Student: The target is a putative Fis-like DNA-binding protein: MPNRTYDIAYCIEQNLVLYFRTLDGQPAANVYGMVLRQVEKPMLEVVMAQCGGNQSKAADMLGINRNTLRKKLTEHGLL

The starting binder is a 124-residue nanobody: AVQLQASGGGFVQPGGSLRLSCAASGFTNPPIGMGWFRQAPGKEREFVSYIILTLGIIYYEDSVKGRFTISRDNSKNTVYLQMNSLRAEDTATYYCAAATGYPDIRDPNAPFYWGQGTQVTVSS

Computed backbone of the complex, before any changes:
Amino acid sequence: MPNRTYDIAYCIEQNLVLYFRTLDGQPAANVYGMVLRQVEKPMLEVVMAQCGGNQSKAADMLGINRNTLRKKLTEHGLL
Amino acid sequence: AVQLQASGGGFVQPGGSLRLSCAASGFTNPPIGMGWFRQAPGKEREFVSYIILTLGIIYYEDSVKGRFTISRDNSKNTVYLQMNSLRAEDTATYYCAAATGYPDIRDPNAPFYWGQGTQVTVSS
């Protein structure tokens, strides 16, 4: 039996289903950005910790350029 | 106000041991990481060791690896540096550092909170 506790896709699905239920007919807004911010922050935190705060190494590990990483770190208050 | 209180420095012969401690207070939430830098007279402050408290990841400067061990109190706001097999080149003021983000741990100009330092002198 697959263990779904650590399945990222499953967690996003379950949380979005709950989110839509709490709206009680209100319009949803900015769902794309809401999900990305919540996923990006813990991903960046773990990768930065693994790299000892070295942005060049973290960018390589994440597969994004360093300028993009720096912008995301600033947006999440991780610097 | 945030305070980092370093202690445990002293005079020791080559080959001896010392244990430094650093107690953090005044943080709204526990710091993400804590560690140690050192500065000898006329030299720049340099990285010694660091622990990411939330994940338990530990780093050492190459010249201290195998001789120094960083550890933490179970209460989470105190870190220690056990220094064994001390050498004359370990003589320096040792500074405790803490961070609420993810600075480059090897950069003494990164935005750490700093303690006042404790002197370690290794001499015959």
């Amino acid at each position: 039996m697959p263990n779904r506790t650590y399945d990222i896709a499953y967690c996003i699905e379950q949380n979005l289903v709950l989110y839509f239920r709490t709206l009680d007919g209100q319009p949803a807004a900015n769902v794309y950005g809401m999900v990305l911010r919540q996923v990006e922050k813990p991903m960046l935190e773990v990768v930065m910790a693994q790299c000892g705060g070295n942005q060049s190494k973290a960018a390589d590990m994440l597969g994004i350029n360093r300028n993009t990483l720096r912008k995301k770190l600033t947006e999440h208050g991780l610097l | 106000a945030v305070q980092l209180q370093a202690s445990g420095g002293g005079f020791v012969q080559p080959g001896g041991s010392l244990r430094l401690s650093c107690a953090a207070s005044g943080f709204t939430n526990p710091p993400i990481g804590m560690g140690w830098f050192r500065q000898a007279p006329g030299k720049e402050r340099e990285f010694v060791s660091y622990i990411i408290l939330t994940l338990g990841i530990i780093y050492y400067e190459d010249s201290v690896k195998g001789r120094f061990t960083i550890s933490r109190d179970n209460s989470k706001n105190t870190v220690y540096l056990q220094m064994n097999s001390l050498r004359a080149e370990d003589t320096a003021t040792y500074y405790c550092a803490a961070a609420t983000g993810y600075p480059d741990i090897r950069d003494p100009n990164a935005p750490f909170y700093w303690g006042q330092g404790t002197q370690v002198t290794v001499s015959s």

What does the site look like?

Tutor: On the target, it takes in helical residues E45, V46 and M48 to C51, plus loop residues G52, G53 and G77 to L79. Numbering runs sequentially along each chain, with no antibody scheme. Nothing here is measured: every structure and every effect on binding is a model's prediction. Each candidate edits the parent, meaning the best binder so far, and is compared with it.

Student: Does D104N+I105L damage the interface?

Tutor: Yes, binding is predicted to suffer. In the binder's CDR3, one edit removes a negative charge and the other shifts a hydrophobic side chain's branch point. Neither parent nor candidate is placed reliably on the target, so contacts offer no explanation, and neither edit can be singled out.

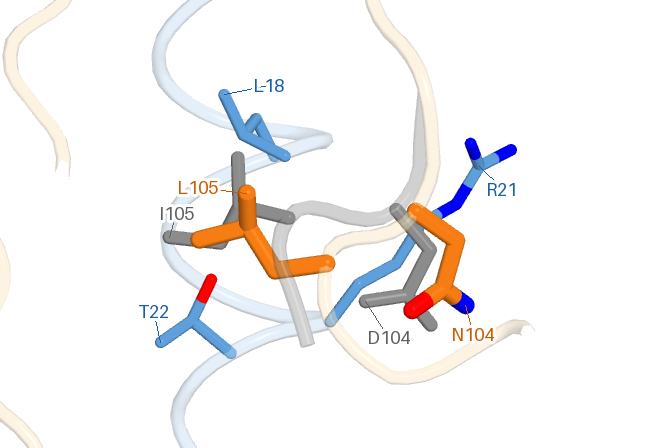
D104N+I105L near target L18, R21 and T22, with the parent overlaid on the candidate's pose, old side chains in gray, new ones in orange and target residues in blue. The close-ups each come from a single predicted structure, whose polar contacts are dashed; the text goes by what most predictions agree on, which may be fewer bonds.

Student: Does D104T bind less well than the parent?

Tutor: Yes, less well in the model. Threonine replaces the CDR3 acid with a neutral, branched side chain. The binding geometry stays uncertain, so the loss cannot be traced to a contact.

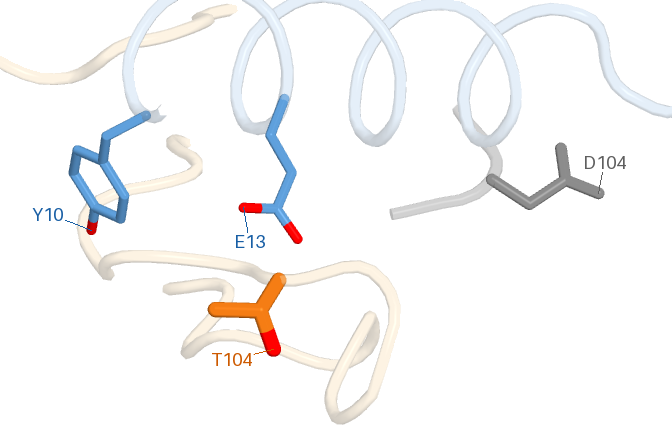
D104T near target Y10 and E13, with the parent overlaid on the candidate's pose.

Student: Verdict on Y102K?

Tutor: Detrimental, by prediction. An aromatic ring in CDR3 gives way to a flexible, positively charged chain, with no trustworthy contacts to compare before or after.

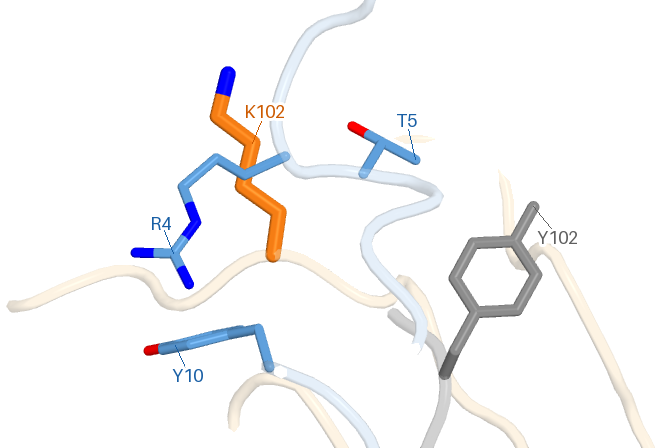
Y102K near target R4, T5 and Y10, with the parent overlaid on the candidate's pose.

Student: How does I57F+Y59M look for binding?

Tutor: Poor; computed binding deteriorates. The binder's CDR2 gains a ring at 57 and loses a ring and its hydroxyl at 59. The placement remains unresolved, and either edit or both could be responsible.

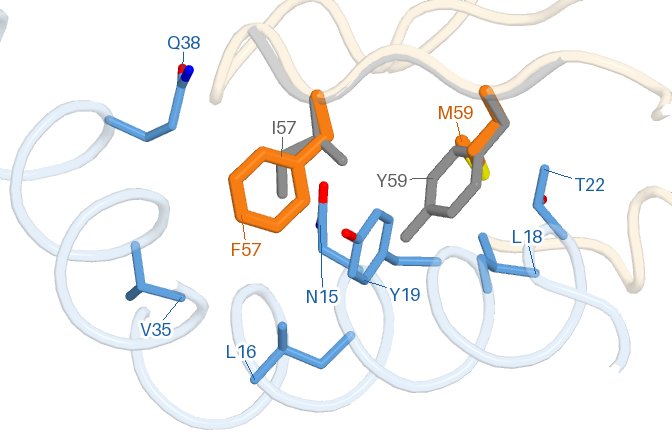
I57F+Y59M near target residues including L16, Y19 and V35, with the parent overlaid on the candidate's pose.

Student: I wonder whether Y59L makes this a weaker binder.

Tutor: Yes, a weaker one is predicted. Leucine keeps some hydrophobic bulk in CDR2, but its side chain is neither flat nor able to hydrogen-bond. Without a dependable pose, it is unclear which difference matters.

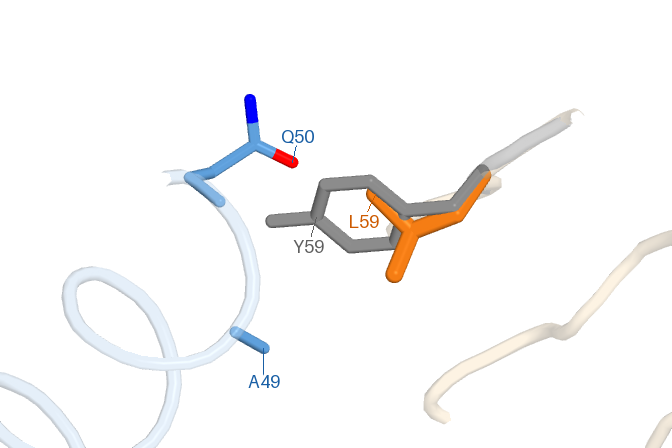
Y59L near target A49 and Q50, with the parent overlaid on the candidate's pose.

Student: Might Y59F be expected to bind more poorly?

Tutor: Yes, poorer binding is expected. Only the hydroxyl is removed, which suggests that a polar group is useful at binder position 59, though the pose is too uncertain to name a partner. The starting design remains the parent.

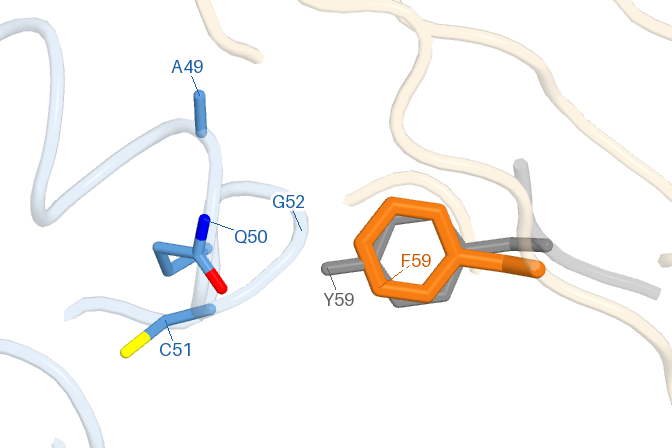
Y59F beside target A49, Q50, C51 and G52.

Student: Can you tell me whether Y102A harms the interface?

Tutor: Yes, modelled binding suffers. Alanine cuts the CDR3 side chain back to a methyl group. Like the lysine result, this hints that the tyrosine contributes something, but no reliable contacts show what.

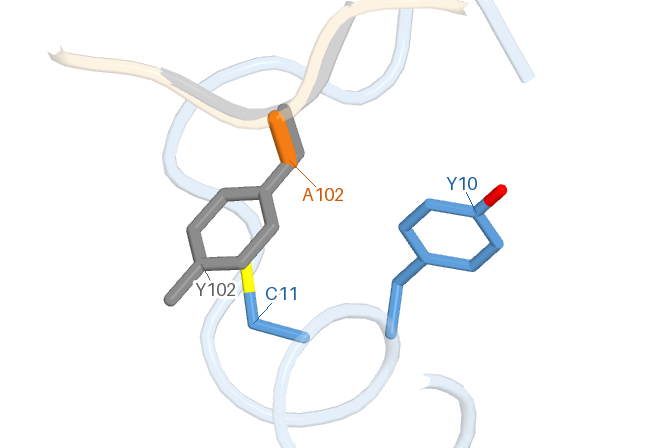
Y102A near target Y10 and C11, with the parent overlaid on the candidate's pose.

Student: Does I52F bind less well than the parent?

Tutor: No, it is predicted to bind far better. With isoleucine at this CDR2 position the binder has no settled placement; with phenylalanine it does, and the ring rests against target A49 and G52. Alanine and glycine leave the backbone exposed, and a broad, flat ring plausibly covers such a surface better than a branched chain. I52F is carried forward.

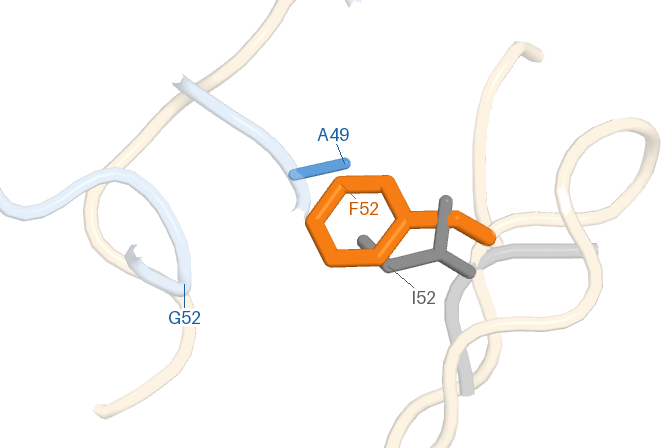
I52F beside target A49 and G52.

Student: Verdict on Y102W?

Tutor: Strongly detrimental in the prediction. In the parent, binder Y102 hydrogen-bonds to target E45, nestles against target E45, M48, A49 and L78, and makes a backbone-to-backbone hydrogen bond with that leucine. With tryptophan, the whole pose becomes uncertain. Its larger ring system, lacking the hydroxyl, probably matches neither the shape nor the polarity of this spot.

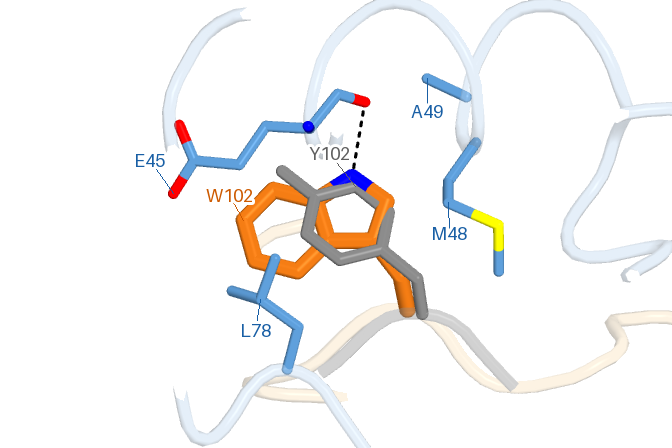
Y102W beside target E45, M48, A49 and L78.

Student: How does F52H look for binding?

Tutor: Very poor; predicted binding falls sharply. Histidine still touches target A49 but loses phenylalanine's contact with target G52. Elsewhere, the hydrogen bond from binder Y102 to target E45 disappears. A smaller, more polar ring may seat CDR2 less well and disturb CDR3 in turn, so the parent keeps F52.

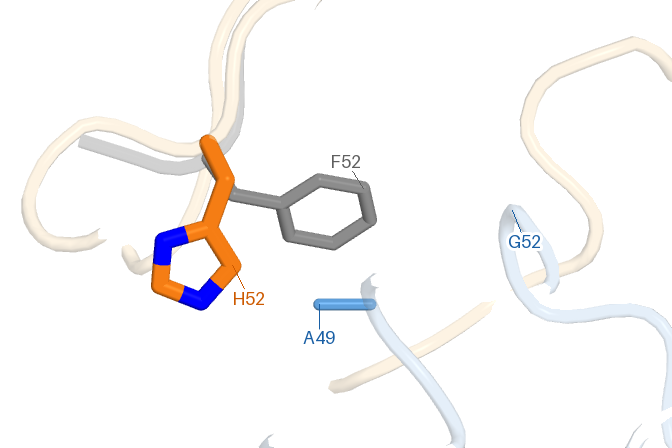
F52H beside target A49 and G52.

Student: With F52 in the parent, does Y102A make a weaker binder?

Tutor: Yes, a far weaker one, according to the model. A methyl group can neither hydrogen-bond to target E45 nor span the surface that tyrosine covers across target M48, A49 and L78. The binder loses its defined placement, so F52 apparently cannot hold it there without the tyrosine.

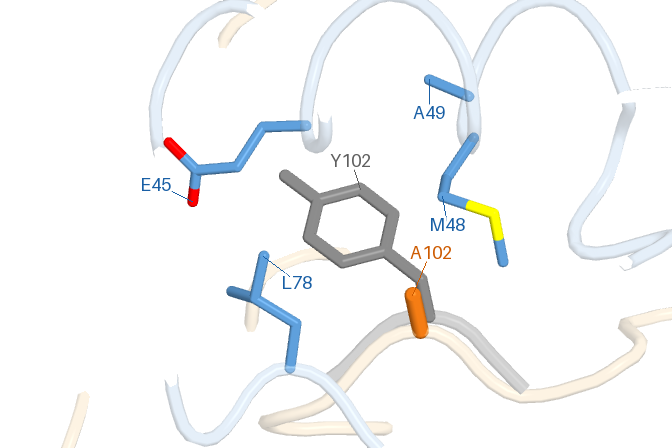
Y102A overlaid on the parent's pose, beside target E45, M48, A49 and L78.

Student: Might Y59H be expected to bind more poorly?

Tutor: No; it is expected to bind better. The CDR2 tyrosine hydrogen-bonds to the backbone of target A49, Q50 and G52. Histidine keeps the bonds to target A49 and Q50 and still lies against target G52, though without bonding to it. The contacts alone don't explain the gain. Perhaps a compact polar ring fits this backbone more comfortably, whereas leucine and phenylalanine offer it no side-chain hydrogen bond. Y59H joins I52F in the parent.

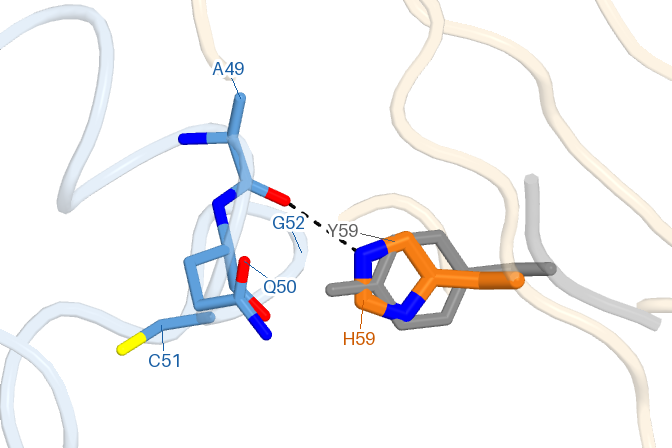
Y59H beside target A49, Q50, C51 and G52.

Student: Does Y102K damage the interface of this parent?

Tutor: Yes, predicted binding suffers badly, and the pose is no longer dependable. Lysine might seem a natural partner for target E45, but tyrosine both bonds to that acid and covers the nonpolar target residues M48, A49 and L78. Charge seems a poor substitute for that combination.

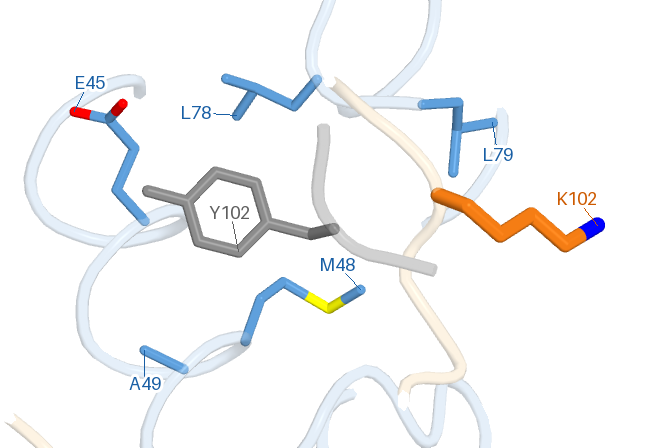
Y102K overlaid on the parent's pose, beside target E45, M48, A49, L78 and L79.

Student: And does Y102A bind less well than this parent?

Tutor: Yes, far less well in the model. Removing the ring and hydroxyl again leaves the binder without a clear position. The improved CDR2 does not appear to compensate for tyrosine's contacts around target E45 and L78.

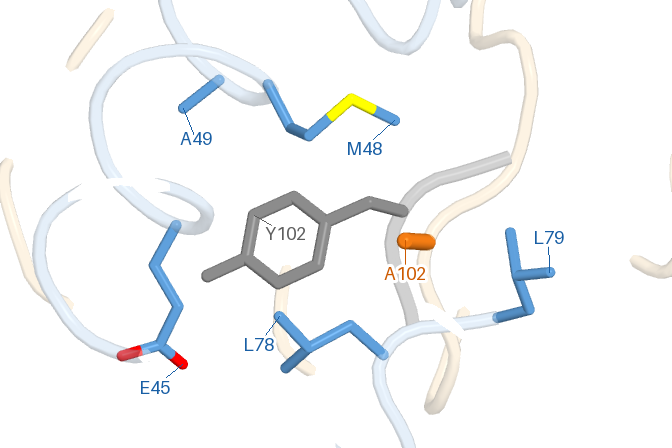
Y102A overlaid on the parent's pose, beside target E45, M48, A49, L78 and L79.

Student: Verdict on G101F?

Tutor: Highly detrimental, as computed. This CDR3 glycine only grazes target L78 and L79, and with phenylalanine the binder cannot be placed with confidence. Nearby leucines might seem to invite a hydrophobic ring, but its rigid bulk may crowd them or displace the neighbouring binder Y102. The parent is unchanged.

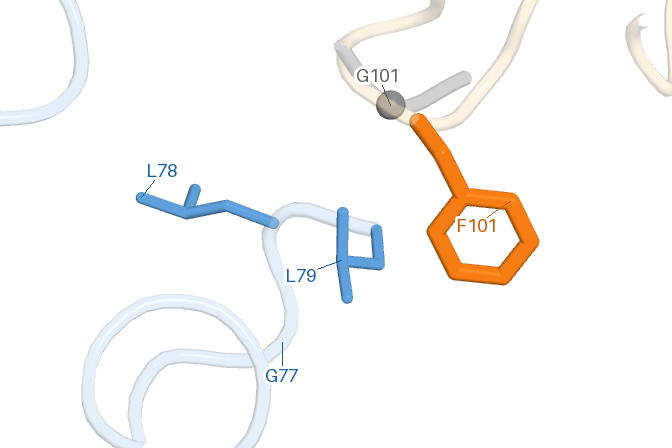
G101F overlaid on the parent's pose, beside target G77, L78 and L79.

Student: How does T54R+G101K look for binding?

Tutor: Promising: predicted binding improves. In CDR2, T54 has no consistent contact with the target, whereas arginine forms a salt bridge with target E45. In CDR3, lysine turns glycine's glancing touch into packing against target L78 and L79, and hydrogen-bonds to the backbone of the latter. Its slender, flexible chain may fit where phenylalanine's ring does not. Both edits are carried forward, but neither appears alone, so the credit cannot be divided.

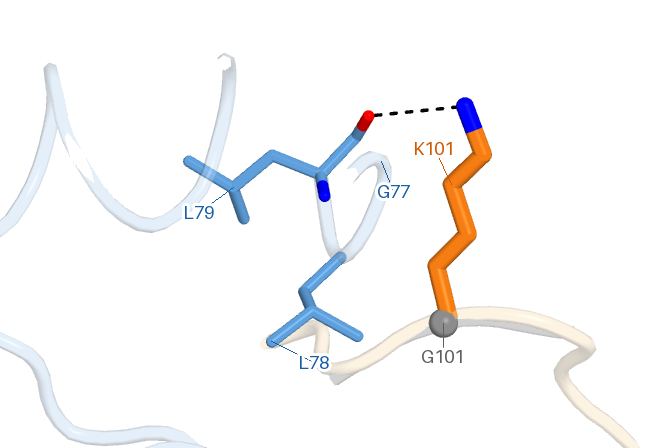
G101K beside target G77, L78 and L79.

Student: Which candidate ranks best overall?

Tutor: The one carrying I52F+T54R+Y59H+G101K. It has a confidently modelled interface and is predicted to bind far better than the starting design.

Its sequence is: AVQLQASGGGFVQPGGSLRLSCAASGFTNPPIGMGWFRQAPGKEREFVSYIFLRLGIIHYEDSVKGRFTISRDNSKNTVYLQMNSLRAEDTATYYCAAATKYPDIRDPNAPFYWGQGTQVTVSS

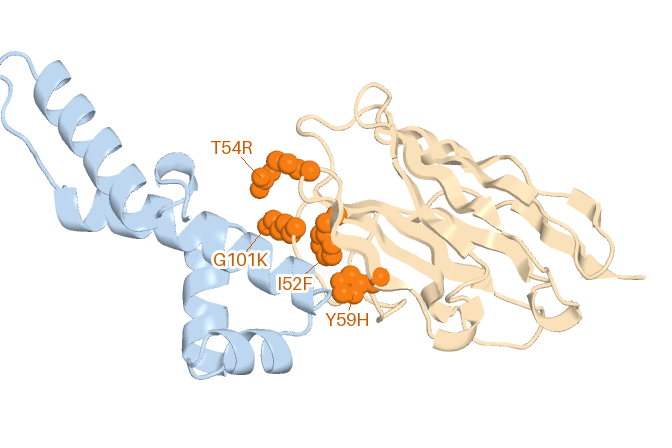
The whole final complex, with the target in pale blue, the binder in pale orange and the side chains that differ from the start as orange spheres.

Student: So what does this target want from a binder?

Tutor: The predictions favor two aromatic anchors on the binder. Position 52 needs a flat, nonpolar ring over target A49 and G52, which phenylalanine supplies. Position 102 needs tyrosine, which combines a hydrogen bond to target E45 with packing against target M48, A49 and L78.

Around these, they favor a ring that can hydrogen-bond at binder position 59, with histidine ahead of tyrosine; in the best design it bonds to the backbone of target A49. Long, positively charged side chains at binder positions 54 and 101 are favored as a pair, reaching target E45 and the target's terminal leucines respectively. Binder L55 and I57 add nonpolar contact with target V46 and A49, and binder I105 lies against target G52 and bonds to it backbone to backbone, though no candidate isolates these roles.

As for what to avoid in the binder, the predictions count against isoleucine or histidine at 52, leucine or phenylalanine at 59, phenylalanine at 101, and alanine, lysine or tryptophan at 102. Both candidates that replace binder D104 also fare worse, for reasons the contacts leave open.